User: The target is Group-specific protein: MSSFMLRRMRYMELTLICVGEESKVNSLRDLVAFQHELVIFTANEEIADEVRDCGFDWTYSCSKEQDFTSICECIKKVILLGDELPIVSFFTEHIRFSFQAPITVVTRNKRYPARLYEIMGATFVVFTNCDNISFLFFE
The starting design is a 68-residue minibinder: VSEFYKLFRGMLRQFVSSKKRGENVDLYLYVNPDSLSEEEKELIEELLSEYDPEIVKEFISNFSVFKR

Here is the predicted structure of the unmutated complex.
Amino acid sequence: MSSFMLRRMRYMELTLICVGEESKVNSLRDLVAFQHELVIFTANEEIADEVRDCGFDWTYSCSKEQDFTSICECIKKVILLGDELPIVSFFTEHIRFSFQAPITVVTRNKRYPARLYEIMGATFVVFTNCDNISFLFFE
Amino acid sequence: VSEFYKLFRGMLRQFVSSKKRGENVDLYLYVNPDSLSEEEKELIEELLSEYDPEIVKEFISNFSVFKR
């Protein structure tokens, strides 16, 4: 018997969390217990470093070339944390290029109609003033 | 169950919990109404029947499927 136990990725449902703004890192602190099913993708390395400091080892940034081929079929949903429209648009375009999973945009910004986010590629839009987003992971 | 159902259920639980604590919480969901199956609608109705009708009424007023 091998001395390690591998969780086969094709049996896992992974969630991709996109963090576009430094202010959104705090929303991840309560999610460390779920990190085995989370992949974090950030707008830059500064944000990625903060996310890793929270305890998320599976963290990548847009500023580095990434090969998602091995995990793209395992990504079953995408959560996008962002308040600024250009950042949200950037992530939704890149996610739609790489993944077929539904995209949930979570934002505090009510200045734009939800339909605008849908046009950019969001499947669901959640407007909330809550920092705690653990409700997205309830069974 | 669908991703919509899971999201709706999680948001409802959060809303109910926050109301029990007397907290003012904003939780609004937008989904394209054309993407909802009849099965999903039936499951949502069953789920809502488990909660206080007055809290459900308030929660649904924020649900943007009915606010295009």
How does it sit on the target?

Reply: The binder lays a strand alongside a target strand, with Tyr28 and Tyr30 making backbone hydrogen bonds to target Phe127 and Val125. At one end, binder Asp26 forms a salt bridge with target Lys110. At the other, binder Tyr30 and Asn32 hydrogen-bond to target Glu118. The binder's first helix covers target Phe124, Val126 and Phe135 using Phe4, Leu7, Met11 and Gln14.

All structures and outcomes here come from computation, not experiment.

User: Does editing the binder's aspartate 26 to histidine enhance binding?

Reply: No, it reduces predicted binding. This loop position keeps its backbone hydrogen bonds to target Thr128 and Asn129 but loses the salt bridge with Lys110. New backbone bonds to target Asn129 apparently do not make up for that, so the starting sequence remains the working design.

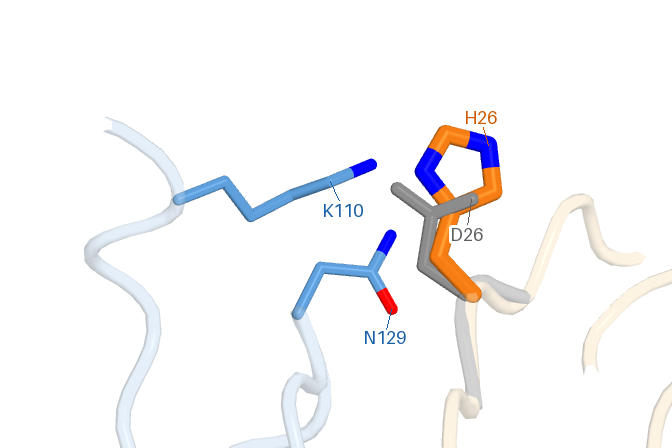
Aspartate 26 to histidine, with the old side chain gray, the new one orange, and target Lys110 and Asn129 blue. In every panel, a dashed line is a polar contact in that particular model; the description keeps to bonds found in a majority of the models.

User: If the glycine 10 to lysine mutant were built, would it beat the working design?

Reply: Most likely, yes, according to the predictions. Glycine in this helix only grazes the target, whereas lysine reaches target Leu136 and Phe138 and hydrogen-bonds to the Leu136 backbone. That reach seems to outweigh the nearby positive charge of target Lys77 and some lost packing elsewhere. Lys10 joins the working design.

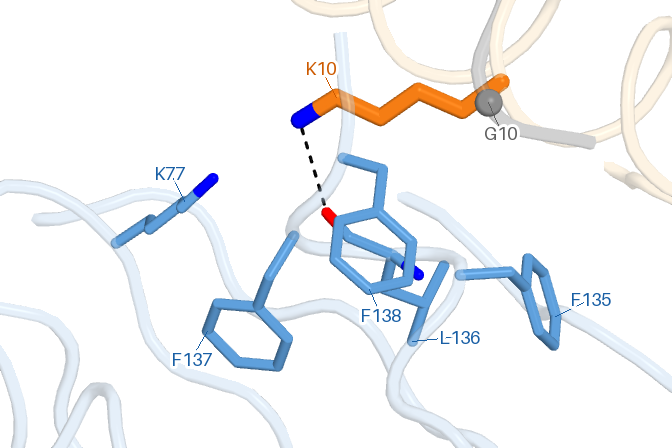
Glycine 10 to lysine, with target Lys77, Phe135, Leu136 and Phe138.

User: Would tyrosine 28 to glutamate, together with tyrosine 30 to lysine, be worth keeping?

Reply: No, predicted binding declines sharply. The strands stay paired, but position 28 stops packing against target Lys110 and Phe127, and both position 30 and binder Asn32 lose their hold on target Glu118. This mutant alone cannot show which edit costs more.

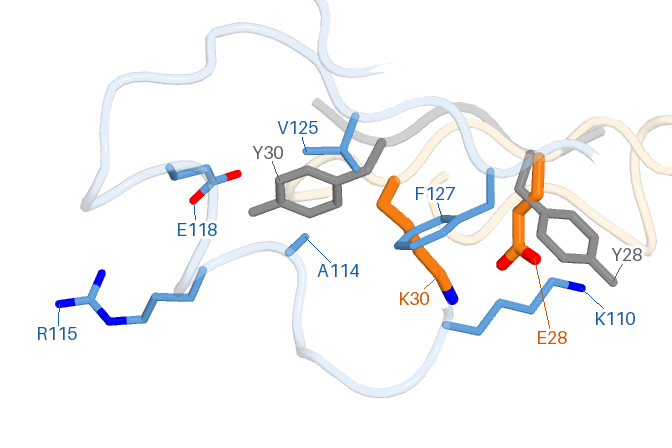
Tyrosine 28 to glutamate and tyrosine 30 to lysine, with target Lys110, Glu118 and Phe127.

User: Which way does affinity move with aspartate 26 to phenylalanine?

Reply: The computed affinity stays about where it is. The salt bridge goes, but the new residue lies against target Arg108, Lys110, Phe127, Thr128 and Asn129. Arginine and lysine have long hydrocarbon stems that can support a ring, so packing plausibly replaces the charge attraction. The working design keeps Asp26.

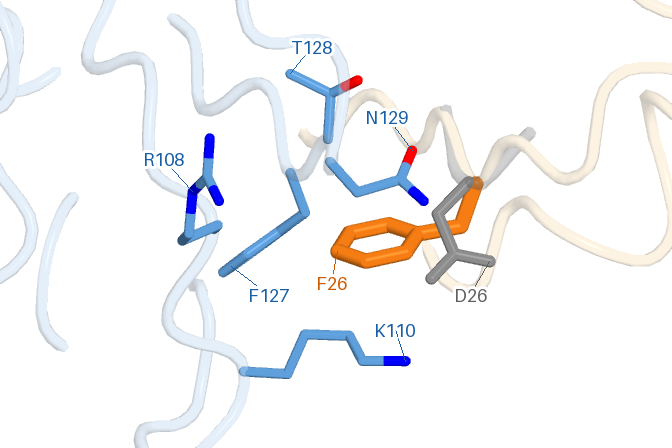
Aspartate 26 to phenylalanine, with target Arg108, Lys110 and Phe127.

User: Briefly, what does phenylalanine 66 to serine do to binding?

Reply: It is predicted to impair it. Neither residue makes lasting contact with the target from this loop, so the contacts do not explain the loss.

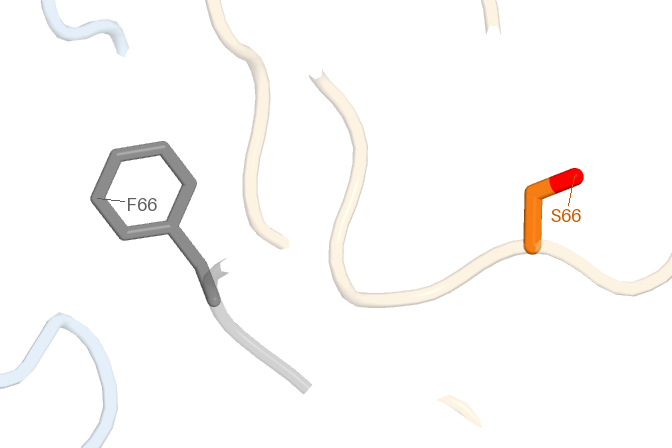
Phenylalanine 66 to serine, with the old binder laid onto the new pose and no target residue close enough to draw.

User: Does binding rise after phenylalanine 63 to tyrosine?

Reply: Yes, modelled binding rises, and Tyr63 enters the working design alongside Lys10. The edit adds a hydroxyl to a loop residue that has no steady contact with the target before or after, so the interface offers no direct reason for the gain.

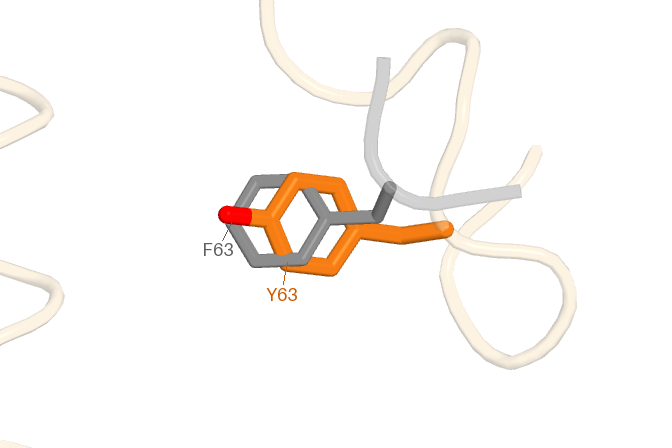
Phenylalanine 63 to tyrosine, with no target residue close enough to draw.

User: Does combining glutamate 3 to lysine with leucine 7 to tyrosine enhance binding?

Reply: No, it greatly reduces predicted binding. Both helix positions still touch target Phe124, and Tyr7 gains a hydrogen bond to target Thr104 and contact with Leu136. However, binder Lys10 lets go of that same Leu136, and binder Tyr30 loses its bond to target Glu118. The larger ring may displace Lys10, though the two edits' effects cannot be separated.

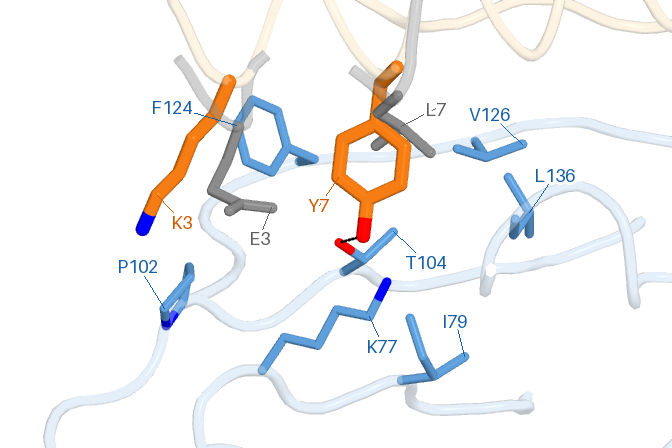
Glutamate 3 to lysine and leucine 7 to tyrosine, with target Thr104, Phe124 and Leu136.

User: Would a phenylalanine 66 to tyrosine mutant beat the working design?

Reply: Probably not; it is expected to fall short. Tyrosine reaches target Lys110 and Phe127, which phenylalanine does not, while binder Leu29 loses contact with target Phe124. The new contacts may come at the expense of the strand's fit.

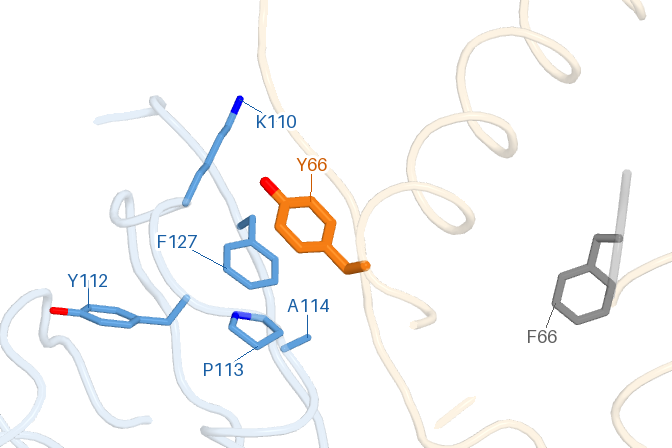
Phenylalanine 66 to tyrosine near target Lys110 and Phe127, with the old binder laid onto the new pose.

User: Is arginine 13 to glycine worth adopting?

Reply: No, computed binding declines steeply. Arg13 only brushes target Glu139, and glycine makes no steady contact, so the contacts explain little. Glycine may destabilize the helix, and removing the positive charge may weaken a longer-range attraction to that glutamate.

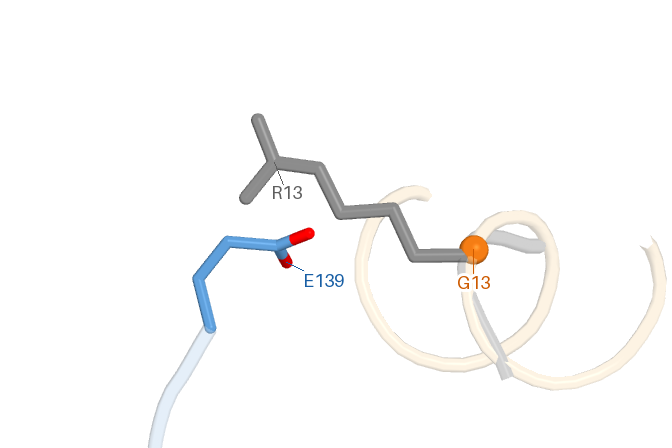
Arginine 13 to glycine, with target Glu139.

User: Where does affinity go with aspartate 26 to histidine plus leucine 27 to asparagine?

Reply: Downward, in the prediction. The salt bridge to target Lys110 disappears again, and position 27 trades hydrophobic contact with target Cys130 and Phe135 for contact with Thr128. Since His26 is unfavorable by itself in the starting design, Asn27's share of the loss is unclear.

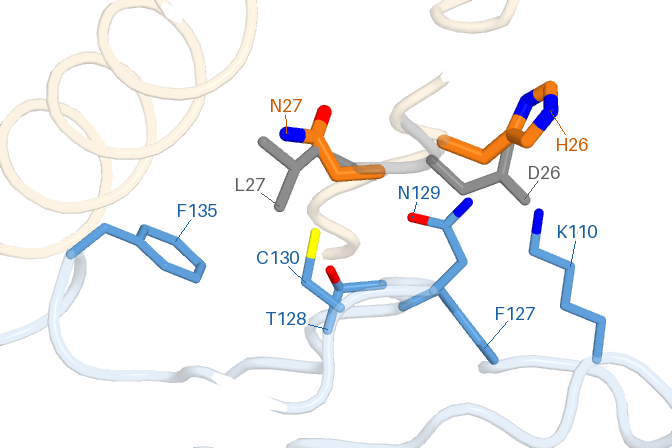
Aspartate 26 to histidine and leucine 27 to asparagine, with target Lys110, Thr128, Cys130 and Phe135.

User: In short, how does leucine 29 to glutamate affect binding?

Reply: It badly impairs predicted binding. Leucine rests against target Phe124, while glutamate hardly engages Phe124, Val125 or Val126. Binder Tyr30 and Asn32 also lose their hydrogen bonds to target Glu118. A charge beside this hydrophobic surface probably unsettles that end of the strand.

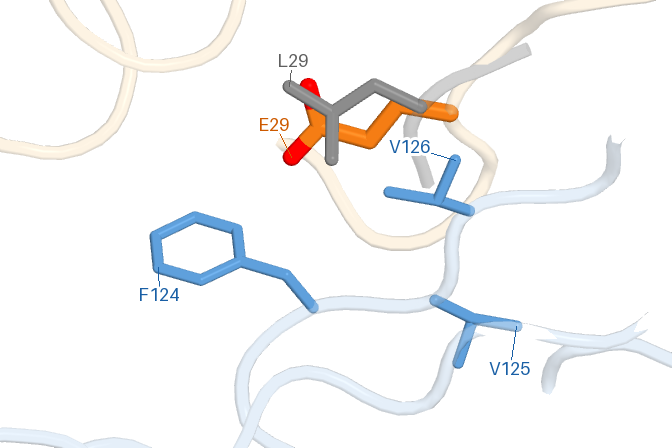
Leucine 29 to glutamate, with target Phe124, Val125 and Val126.

User: Tell me whether binding rises after phenylalanine 4 to lysine.

Reply: No, modelled binding falls a long way. Lysine still touches target Phe124, but binder Glu3 and Leu29 no longer do. The Phe4 ring likely holds together a hydrophobic cluster there in a way that a flexible, charged chain cannot.

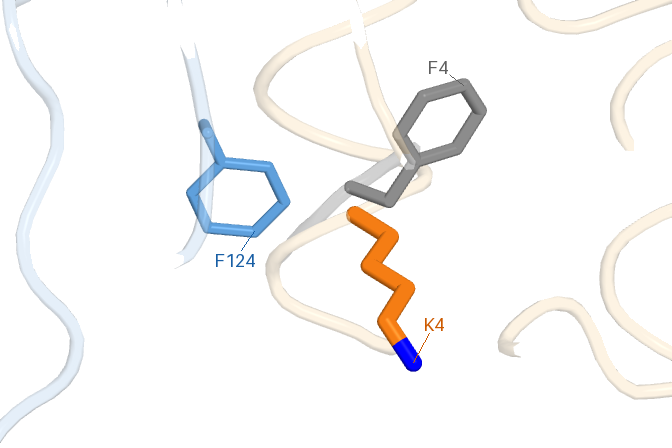
Phenylalanine 4 to lysine, with target Phe124.

User: Does the asparagine 32 to leucine mutant enhance binding?

Reply: No, it is predicted to reduce binding severely. Leucine stays against target Glu118, but its side chain cannot hydrogen-bond. Binder Tyr30 loses its own bond to that glutamate and its packing with target Val125, and binder Val31 leaves target Phe124. The asparagine's amide appears to secure this whole stretch.

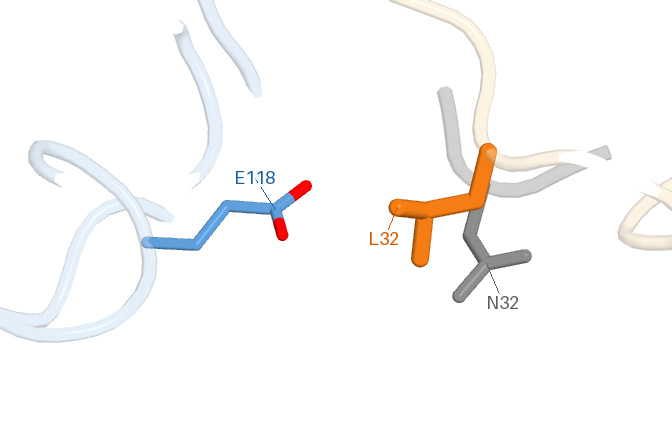
Asparagine 32 to leucine near target Glu118, with the old binder laid onto the new pose.

User: If built, would tyrosine 30 to glutamine outdo the working design?

Reply: Probably not; its predicted binding is weaker. Glutamine keeps the backbone bond to target Val125 and touches Ala114 and Phe127, but gives up tyrosine's packing with Val125 and Glu118. As in the mutant carrying Lys30, neither position 30 nor binder Asn32 bonds to target Glu118, which suggests that the rigid ring and its hydroxyl organize this site.

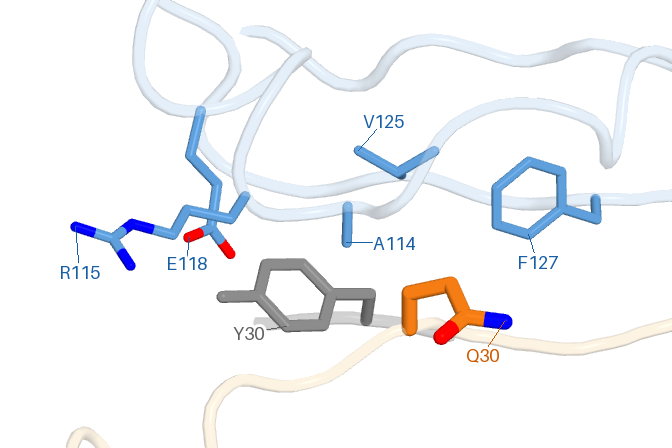
Tyrosine 30 to glutamine, with target Ala114, Glu118, Val125 and Phe127.

User: Would methionine 11 to valine with aspartate 26 to phenylalanine be worth keeping?

Reply: Yes, computed binding improves. Phe26 again exchanges the salt bridge for broad packing around target Arg108, Lys110 and Phe127, while the shorter Val11 draws back from target Val126. Phe26 alone makes little difference in an earlier design, and Val11 is not tried alone, so neither gets sole credit. Both join Lys10 and Tyr63 in the working design.

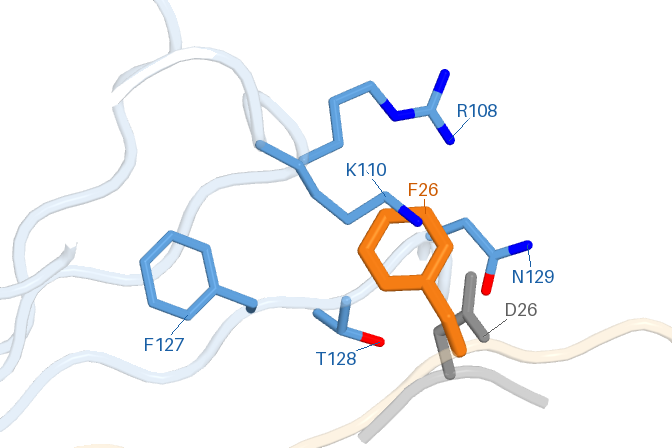
Aspartate 26 to phenylalanine in the paired edit, with target Arg108, Lys110, Phe127, Thr128 and Asn129.

User: Which direction does affinity take with tyrosine 28 to glutamate alone?

Reply: Predicted affinity hardly moves. Glutamate keeps the backbone bond to target Phe127 and swaps packing on that residue for a salt bridge with target Lys110, apparently an even trade. This points toward Lys30 as the main problem in the earlier pair, although the surrounding sequence differs. Tyr28 stays.

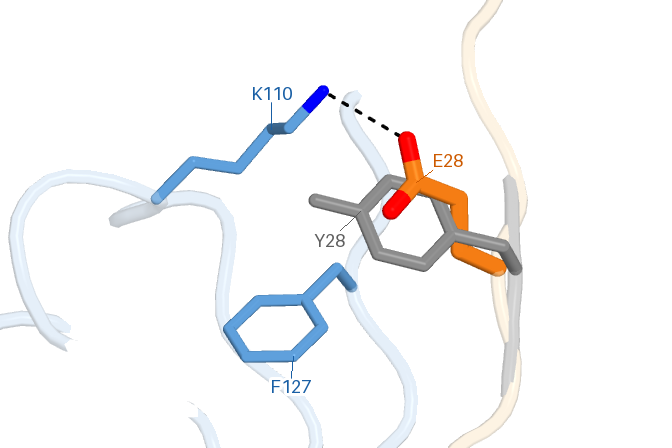
Tyrosine 28 to glutamate, with target Lys110 and Phe127.

User: Briefly, what about phenylalanine 66 to tyrosine in this working design?

Reply: Essentially no effect on modelled binding, so Phe66 stays. Tyrosine gains contact with target Phe127, this time with nothing lost elsewhere. The contrast with its earlier result suggests that an edit's effect depends on the rest of the binder.

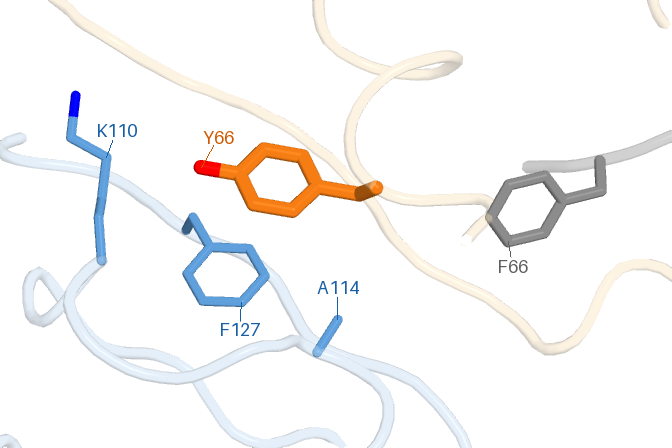
Phenylalanine 66 to tyrosine near target Lys110, Ala114 and Phe127, with the old binder laid onto the new pose.

User: Does binding rise after lysine 10 to tryptophan?

Reply: No, it is predicted to fall sharply. Tryptophan gives up lysine's hydrogen bond and packing with target Leu136 and settles on target Phe135, which binder Leu27 then stops touching. With glycine also inferior, this position seems to need a slender side chain that can donate a hydrogen bond at a distance. Lys10 stays.

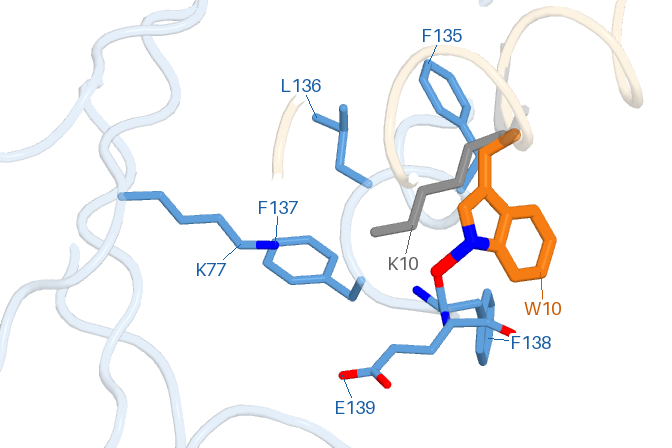
Lysine 10 to tryptophan, with target Lys77, Phe135 and Leu136.

User: Which design is best overall, and what does this target want from a binder?

Reply: The best design is: VSEFYKLFRKVLRQFVSSKKRGENVFLYLYVNPDSLSEEEKELIEELLSEYDPEIVKEFISNYSVFKR

It carries glycine 10 to lysine, methionine 11 to valine, aspartate 26 to phenylalanine and phenylalanine 63 to tyrosine. Its predicted binding is far better than the starting design's, and its interface is modelled with confidence.

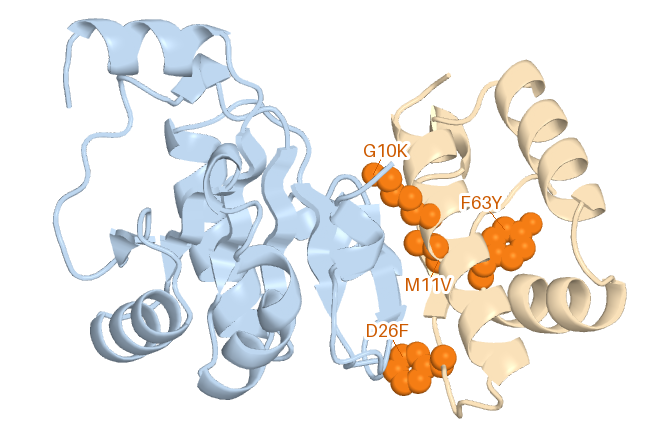
The whole final complex, with the target pale blue, the binder pale orange and the side chains that differ from the start as orange spheres.

The predictions favor a binder strand paired with target Val125 and Phe127, with Tyr30 and Asn32 both hydrogen-bonding to target Glu118. They favor hydrophobic binder residues Phe4, Leu7, Leu29 and Val31 around target Phe124, Leu27 against target Phe135, and Lys10 reaching the backbone of target Leu136. Near target Lys110, binder positions 26 and 28 accept either an aromatic ring or a negative charge, and the best combination has Phe26 alongside Val11. Binder Arg13, Tyr63 and an aromatic residue at 66 are also preferred despite little direct contact.

They disfavor charged side chains at binder positions 4 and 29, glycine at 10 or 13 in the helix, tryptophan at 10, histidine at 26, and edits that cost the hydrogen bonds to target Glu118.